The starting design is a 125-residue nanobody set against a gene transfer agent family protein from Haematobacter, covering a helical face and a neighbouring loop. Every structure and binding outcome here is a prediction drawn from a modelled interface, not a measurement.

Target: MANSFLGEVKVVANGSTFTLRLDFNAMCAFEDASGGTSSFDLLARYEVGAIRATEMRLLIWAALQHHHPDTTHETAGDVLSADGAILRRLIAAAAPATPEDAKGRRKKQ

Starting nanobody: QVQLVESGGGSVQAGGSLRLSCAASGNTSSIVVMGWFRQGPGKEREGVASIVPSKDKTYYTDSVKGRFTISQDNAKNTIYLQMNSLKPEDTAMYFCAGWVLLRDSSGDLVLYEYWGRGTQVTVSS

Structure prediction before any mutation:
Amino acid sequence: MANSFLGEVKVVANGSTFTLRLDFNAMCAFEDASGGTSSFDLLARYEVGAIRATEMRLLIWAALQHHHPDTTHETAGDVLSADGAILRRLIAAAAPATPEDAKGRRKKQ
Amino acid sequence: QVQLVESGGGSVQAGGSLRLSCAASGNTSSIVVMGWFRQGPGKEREGVASIVPSKDKTYYTDSVKGRFTISQDNAKNTIYLQMNSLKPEDTAMYFCAGWVLLRDSSGDLVLYEYWGRGTQVTVSS
């Protein structure tokens, strides 16, 4: 129910299922926790492989907050370790297909 | 809605230069990130260079640093990729992509991803 409408992805880490959601509130949580680093700046660096591991972990932590508000940075690291493609999957889920461009040209995962 | 159209691809000898252009049309004021991506024969698509237009901040993958430069012309809603010192391994289909922040029908901000059709760059030895 919730995962298909909200650009959510699931991952199993440490025997638990986590649901991640990279929405606007997650972007704000990241910016607040990072001391003001823009999530758009981070996205631009991610797309060319210039993102640091600690930034990636913090973004995963931010994406966990909606469903898992008590998660730690360590848990976010475990999620990232369990699925190395998780950030790419999250970005793809957060960027829904447009009506005109839904076919063939939007493969991101 | 945003449309992205690449141009400037072609064939060049190693050591040569090419300049790619990506013209954006539509709701371009909402574009928050743009970038160039490439896919070589038998390889996965990879990011090459990116730009945050509002801050004019640019980033590059390691293999192109010092050789490629991404830039923008805001008046024309266009980004460029200047490719110098080209190598055969730079041979690929090059795509322009844009990330656009728009409100959906419920009024929520959503990040949409748009892609161009690509332009071929071929670098011969």

Numbering is sequential along each chain, not by an antibody scheme. The binder's Val32 and Val33 in CDR1 rest on target Phe40. In CDR2, Ser50 hydrogen-bonds to the backbone of target Ala44, and Tyr59 to target Asp41. Framework Phe37 and CDR3's Trp99 meet target Glu47, while the rest of CDR3 reaches target Phe24, Pro96 and Thr98. Each design is built on the best so far, the baseline, and all swaps are in the binder.

The first swap is L111Y in CDR3, where leucine only grazes target Met27, Leu43 and Ala94 to Pro96. From what the model says, it likely diminishes binding. The tyrosine settles against target Met27 and Phe40, so the contacts alone do not explain the decline.

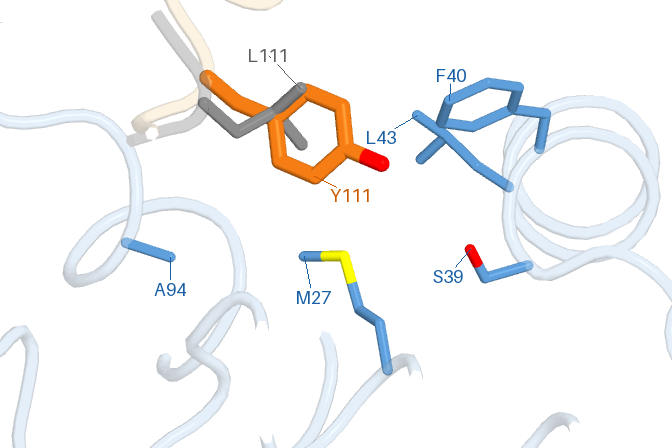
L111Y near target Met27, Phe40 and Leu43, with the old side chain gray, the new one orange and target residues blue. In every panel, a dashed line is a polar contact in that particular model; the description keeps to bonds found in a majority of the models.

Y59W/Y114W enlarges two tyrosines: Tyr59, which lies across target Asp41, Ala44 and Arg45, and Tyr114, on target Thr98. The variant shows greatly reduced predicted binding. No reliable pose emerges, and neither swap can be blamed separately.

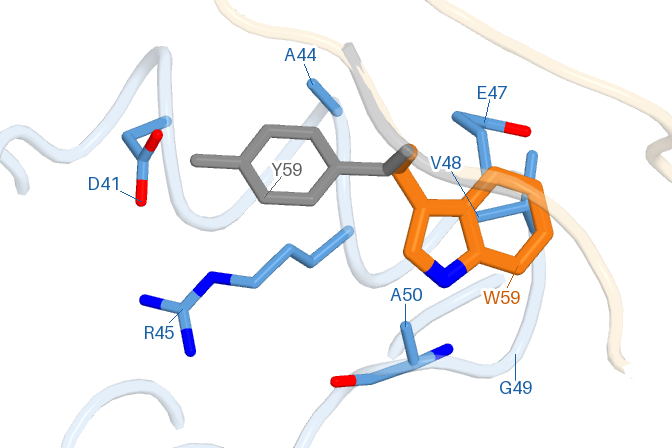
Y59W laid onto the earlier pose, beside target Asp41, Ala44 and Arg45.

K57V/Y59E changes two CDR2 neighbours of target Asp41, the lysine that brushes it and the tyrosine that hydrogen-bonds to it. Predicted affinity falls steeply from the baseline. The model cannot place this binder with confidence; removing a positive charge and adding a negative one beside an aspartate plausibly creates repulsion.

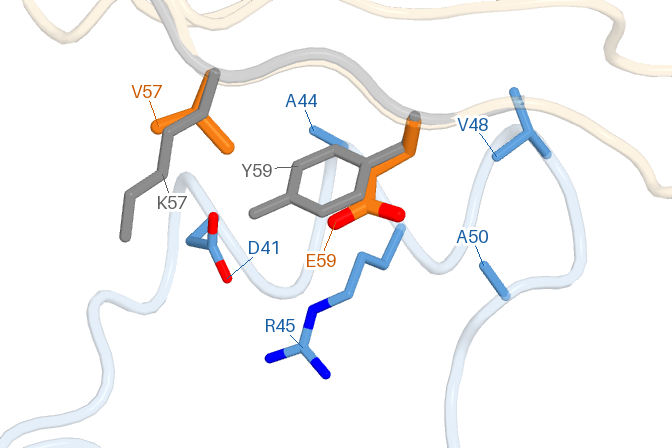
K57V/Y59E laid onto the earlier pose, near target Asp41 and Arg45.

Y59L/Y112T removes the ring over target Asp41 and the CDR3 ring against target Pro96. With both swaps in place, modelled binding is far weaker. There is no trustworthy pose to inspect, though losing aromatic surface at two sites could be costly.

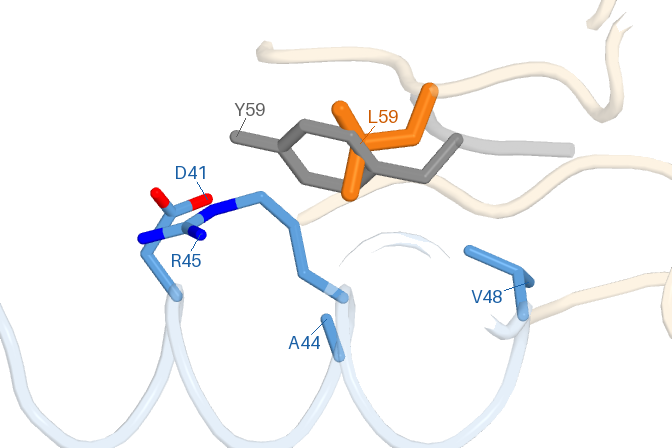
Y59L with target Asp41, Ala44, Arg45 and Val48.

W99F shrinks the CDR3 ring that lies against target Leu43 and Glu47. What it does to predicted binding is essentially nothing, and the baseline stays. The pose shifts: Phe99 keeps only target Glu47 and binder Val33 leaves target Phe40, but new contacts, including a salt bridge from binder Asp108 to target Arg21, may compensate.

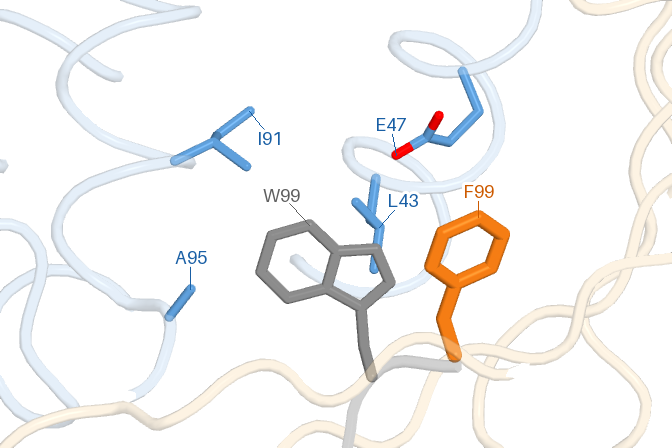
W99F with target Leu43, Glu47, Ile91 and Ala95.

S50D replaces the small serine that touches target Ala44 and bonds to its backbone. My reading of the prediction is that it weakens binding severely. No dependable pose results. Aspartate probably cannot donate the same hydrogen bond, and it brings bulk and charge to a close approach near target Glu47.

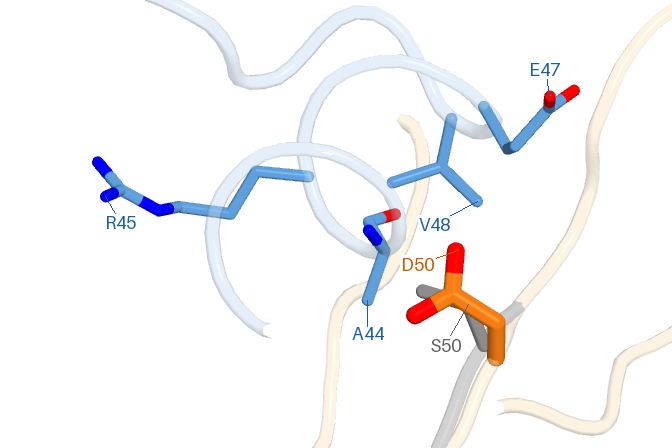
S50D laid onto the earlier pose, beside target Ala44 and Glu47.

S50Q/Y112H changes that serine again, along with the tyrosine on target Pro96. The model says binding likely drops a long way, and it leaves the pose uncertain. Glutamine is neutral, so limited room at position 50 would fit both results, although the histidine may contribute here.

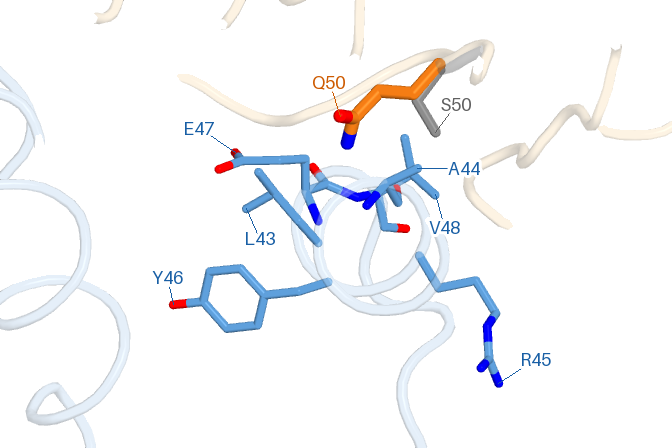
S50Q laid onto the earlier pose, near target Leu43, Ala44 and Glu47.

W99Y/Y112R exchanges the tryptophan on target Leu43 and Glu47 and the tyrosine on target Pro96. This variant shows much improved predicted binding and becomes the baseline. In a shifted pose, Tyr99 keeps both partners, hydrogen-bonds to target Glu47 and reaches target Ala95. Arg112 bonds to the backbone of target Pro96, and the binder's own Arg45 to that of target Gly104. Binder Val110 leaves the proline, and binder Glu113 ends up near target Glu47. The new hydrogen bonds probably help, but this design cannot divide the credit.

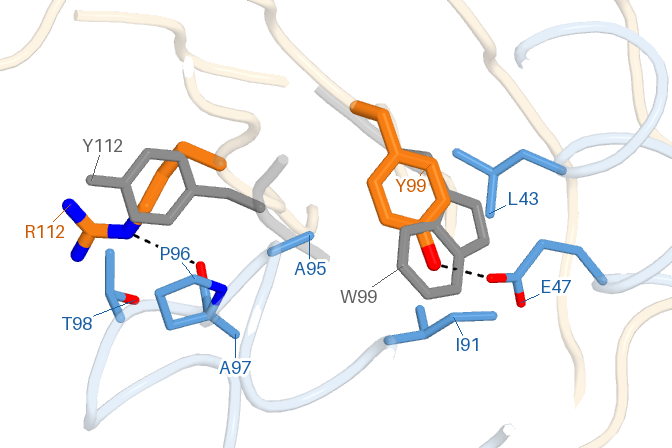
W99Y/Y112R with target Leu43, Glu47, Ala95 and Pro96.

On that background, Y59L/L101Y replaces the tyrosine bonded to target Asp41 and a CDR3 leucine skimming target Phe24 and Phe40. Computed affinity declines sharply, with no convincing pose. Every design lacking Tyr59 has fared badly, suggesting that its ring and hydroxyl matter, though each carries a second swap.

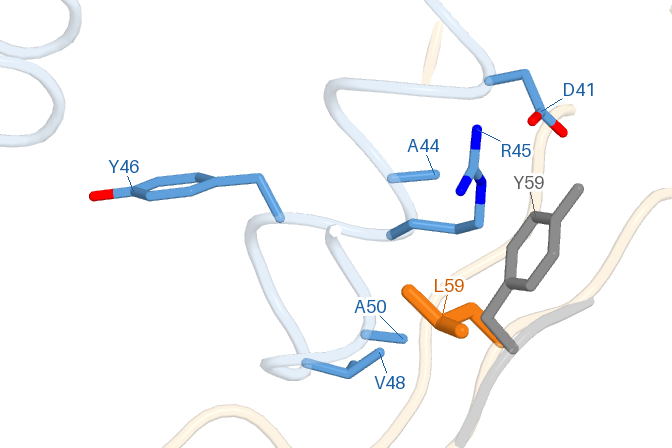
Y59L laid onto the earlier pose, beside target Asp41, Ala44 and Arg45.

V52I/Y99W enlarges a CDR2 valine just within reach of target Phe40, Asp41 and Ala44, and returns tryptophan to where tyrosine bonds to target Glu47. With this pair, binding is expected to be far weaker. Ile52 meets target Asp41 and Ala44, but Trp99 loses the hydrogen bond and target Ala95, which I suspect accounts for much of the drop.

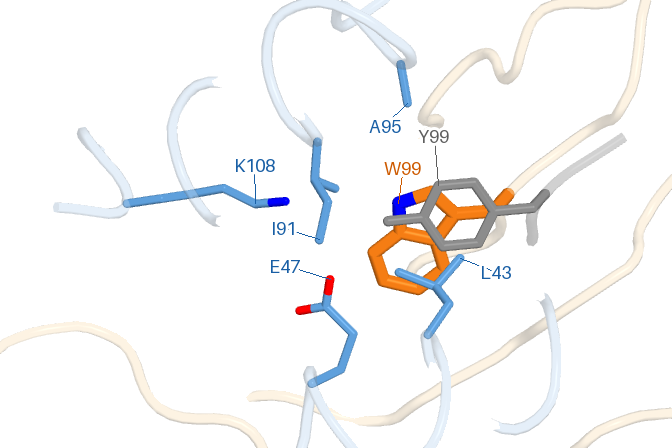
Y99W with target Leu43, Glu47, Ile91 and Ala95.

K57T replaces a lysine that now forms a salt bridge with target Asp41. It makes little difference to modelled binding and is not kept. Threonine hydrogen-bonds to the same aspartate, and binder Val52 and Lys55 close in on it, perhaps making up for the lost charge pair.

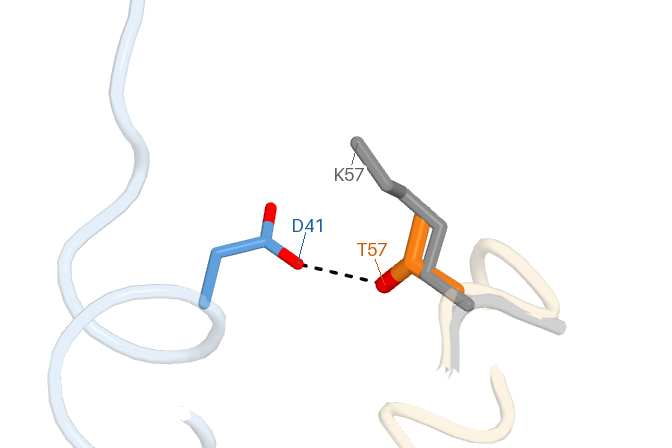
K57T beside target Asp41.

E113F changes a CDR3 glutamate that touches target Ala97, pairs with target Arg105, sits near target Glu47 and bonds backbone to backbone with target Pro96. Going by the model, it strengthens binding, and it joins the baseline. Phe113 keeps the backbone bond and lies against target Ala97 and Arg105. Relief of repulsion between the glutamates, plus the ring's packing, probably outweighs the lost salt bridge.

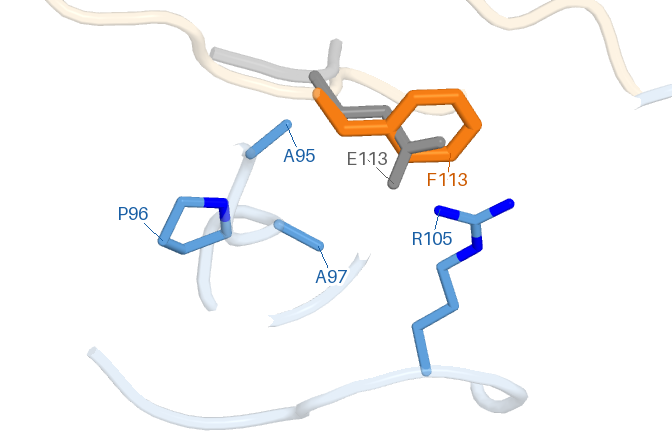
E113F with target Pro96, Ala97 and Arg105.

R112Y restores the original tyrosine where arginine rests on target Pro96. From what the model says, this likely diminishes binding. The pose moves, Tyr112 takes up target Ala95 as binder Tyr99 and Leu111 lose it, and Phe113 loses its backbone bond. Arginine thus contributes in its own right here, possibly by keeping CDR3 aligned with the target loop.

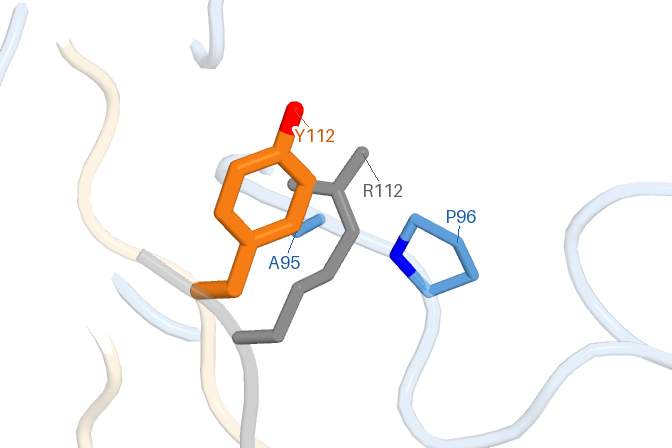
R112Y beside target Ala95 and Pro96.

V32I/L111Q alters the CDR1 valine on target Phe40 and the leucine now against target Ala95. The variant shows heavily reduced predicted binding and cannot be placed reliably. A polar amide may suit these nonpolar surroundings poorly, or the isoleucine may crowd the target's phenylalanine.

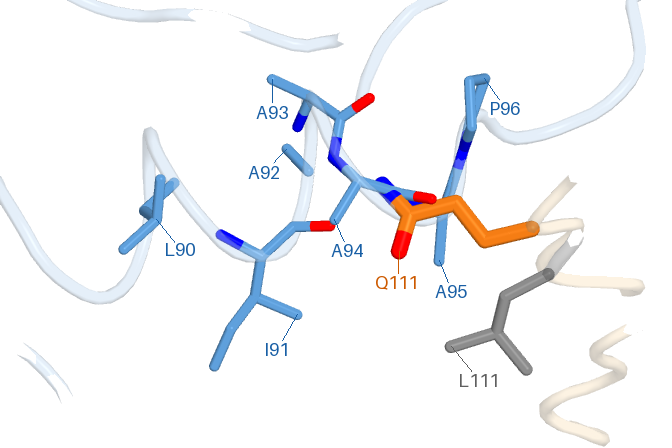
L111Q laid onto the earlier pose, near target Ala94, Ala95 and Pro96.

Y99W/L101Y replaces the tyrosine that now bonds to both target Glu47 and Arg105, and the leucine against target Phe24 and Phe40. Predicted affinity falls far below the baseline. Tyr101 keeps its neighbours and Trp99 still bonds to target Glu47, but the pose shifts and CDR3 loses contacts with target Ala95, Pro96 and Arg105. A bond to the glutamate is apparently not enough without that hold on the loop, though either swap could be responsible.

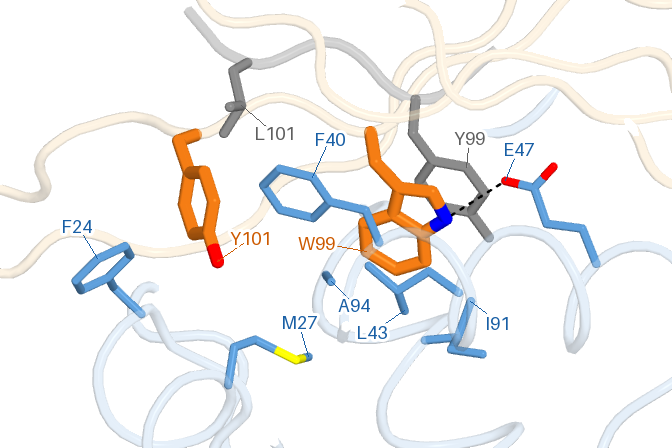
Y99W/L101Y with target Phe24, Phe40, Leu43 and Glu47.

F113R puts a positive charge where the ring meets target Ala97 and Arg105. With it in place, computed binding is weaker. Arg113 keeps the backbone bond and gains a salt bridge with target Glu47, but the ring's packing is gone and binder Trp115 also leaves target Arg105. Packing seems to be worth more here than either charge.

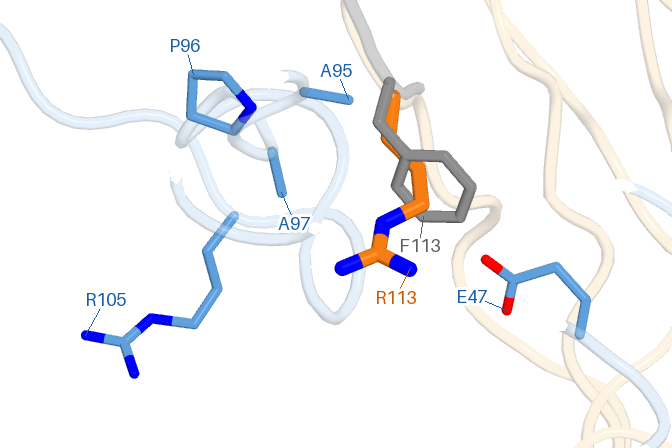
F113R with target Glu47, Pro96, Ala97 and Arg105.

L109I/L111I reshapes two CDR3 leucines, on target Phe24 and Ala95 respectively. Its effect on predicted binding is a large reduction. Ile109 holds its contact, but in the shifted pose Ile111 hardly reaches the target, and binder Phe113 loses its bond to target Pro96 and its contact with target Ala97. Branching nearer the backbone, at either position, may distort CDR3.

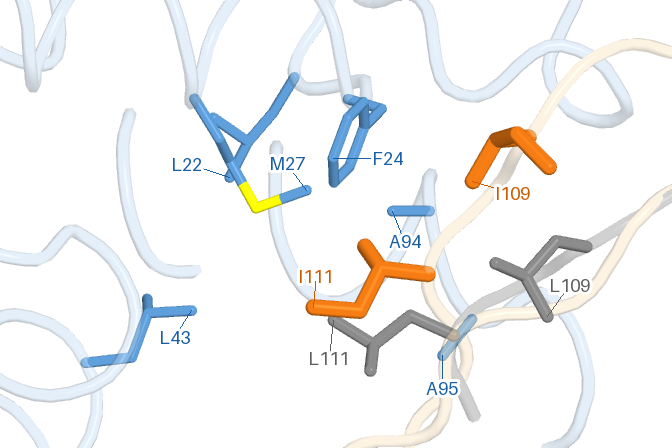
L109I/L111I with target Phe24, Met27, Leu43 and Ala95.

The best design overall is W99Y/Y112R/E113F, with a confidently modelled interface and far better predicted binding than the start.

Final nanobody: QVQLVESGGGSVQAGGSLRLSCAASGNTSSIVVMGWFRQGPGKEREGVASIVPSKDKTYYTDSVKGRFTISQDNAKNTIYLQMNSLKPEDTAMYFCAGYVLLRDSSGDLVLRFYWGRGTQVTVSS

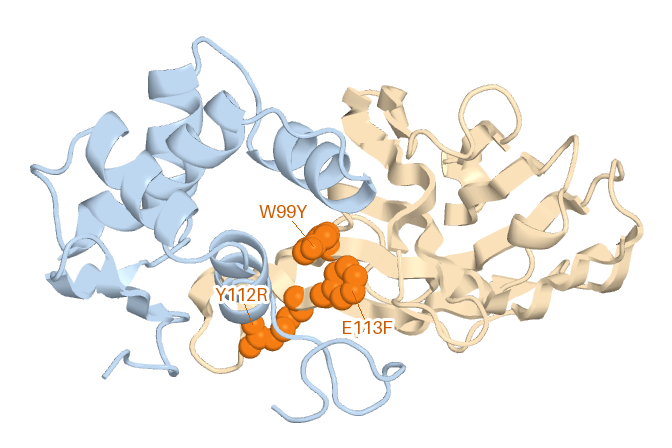
The whole final complex, with the target pale blue, the binder pale orange and side chains that differ from the start as orange spheres.

The predictions favor a binder that holds both the target's helix, from Phe40 to Glu47, and its loop, from Ala95 to Arg105. Along the helix, they favor keeping valines 32 and 33 on target Phe40, a small hydrogen-bond donor at 50 and probably tyrosine at 59, while 57 can meet target Asp41 with lysine or threonine. Tyrosine at 99 links the two regions, packing on target Leu43, Ile91 and Ala95 and bonding to target Glu47 and Arg105. Along the loop, they favor arginine at 112 and an uncharged aromatic ring at 113, supported by framework Trp115, with leucines retained at 101, 109 and 111 for the nonpolar surface nearby. They argue against bulk or negative charge at 50, tyrosine at 111, charge at 113, and swaps that pull CDR3 off target Ala95 and the backbone of target Pro96.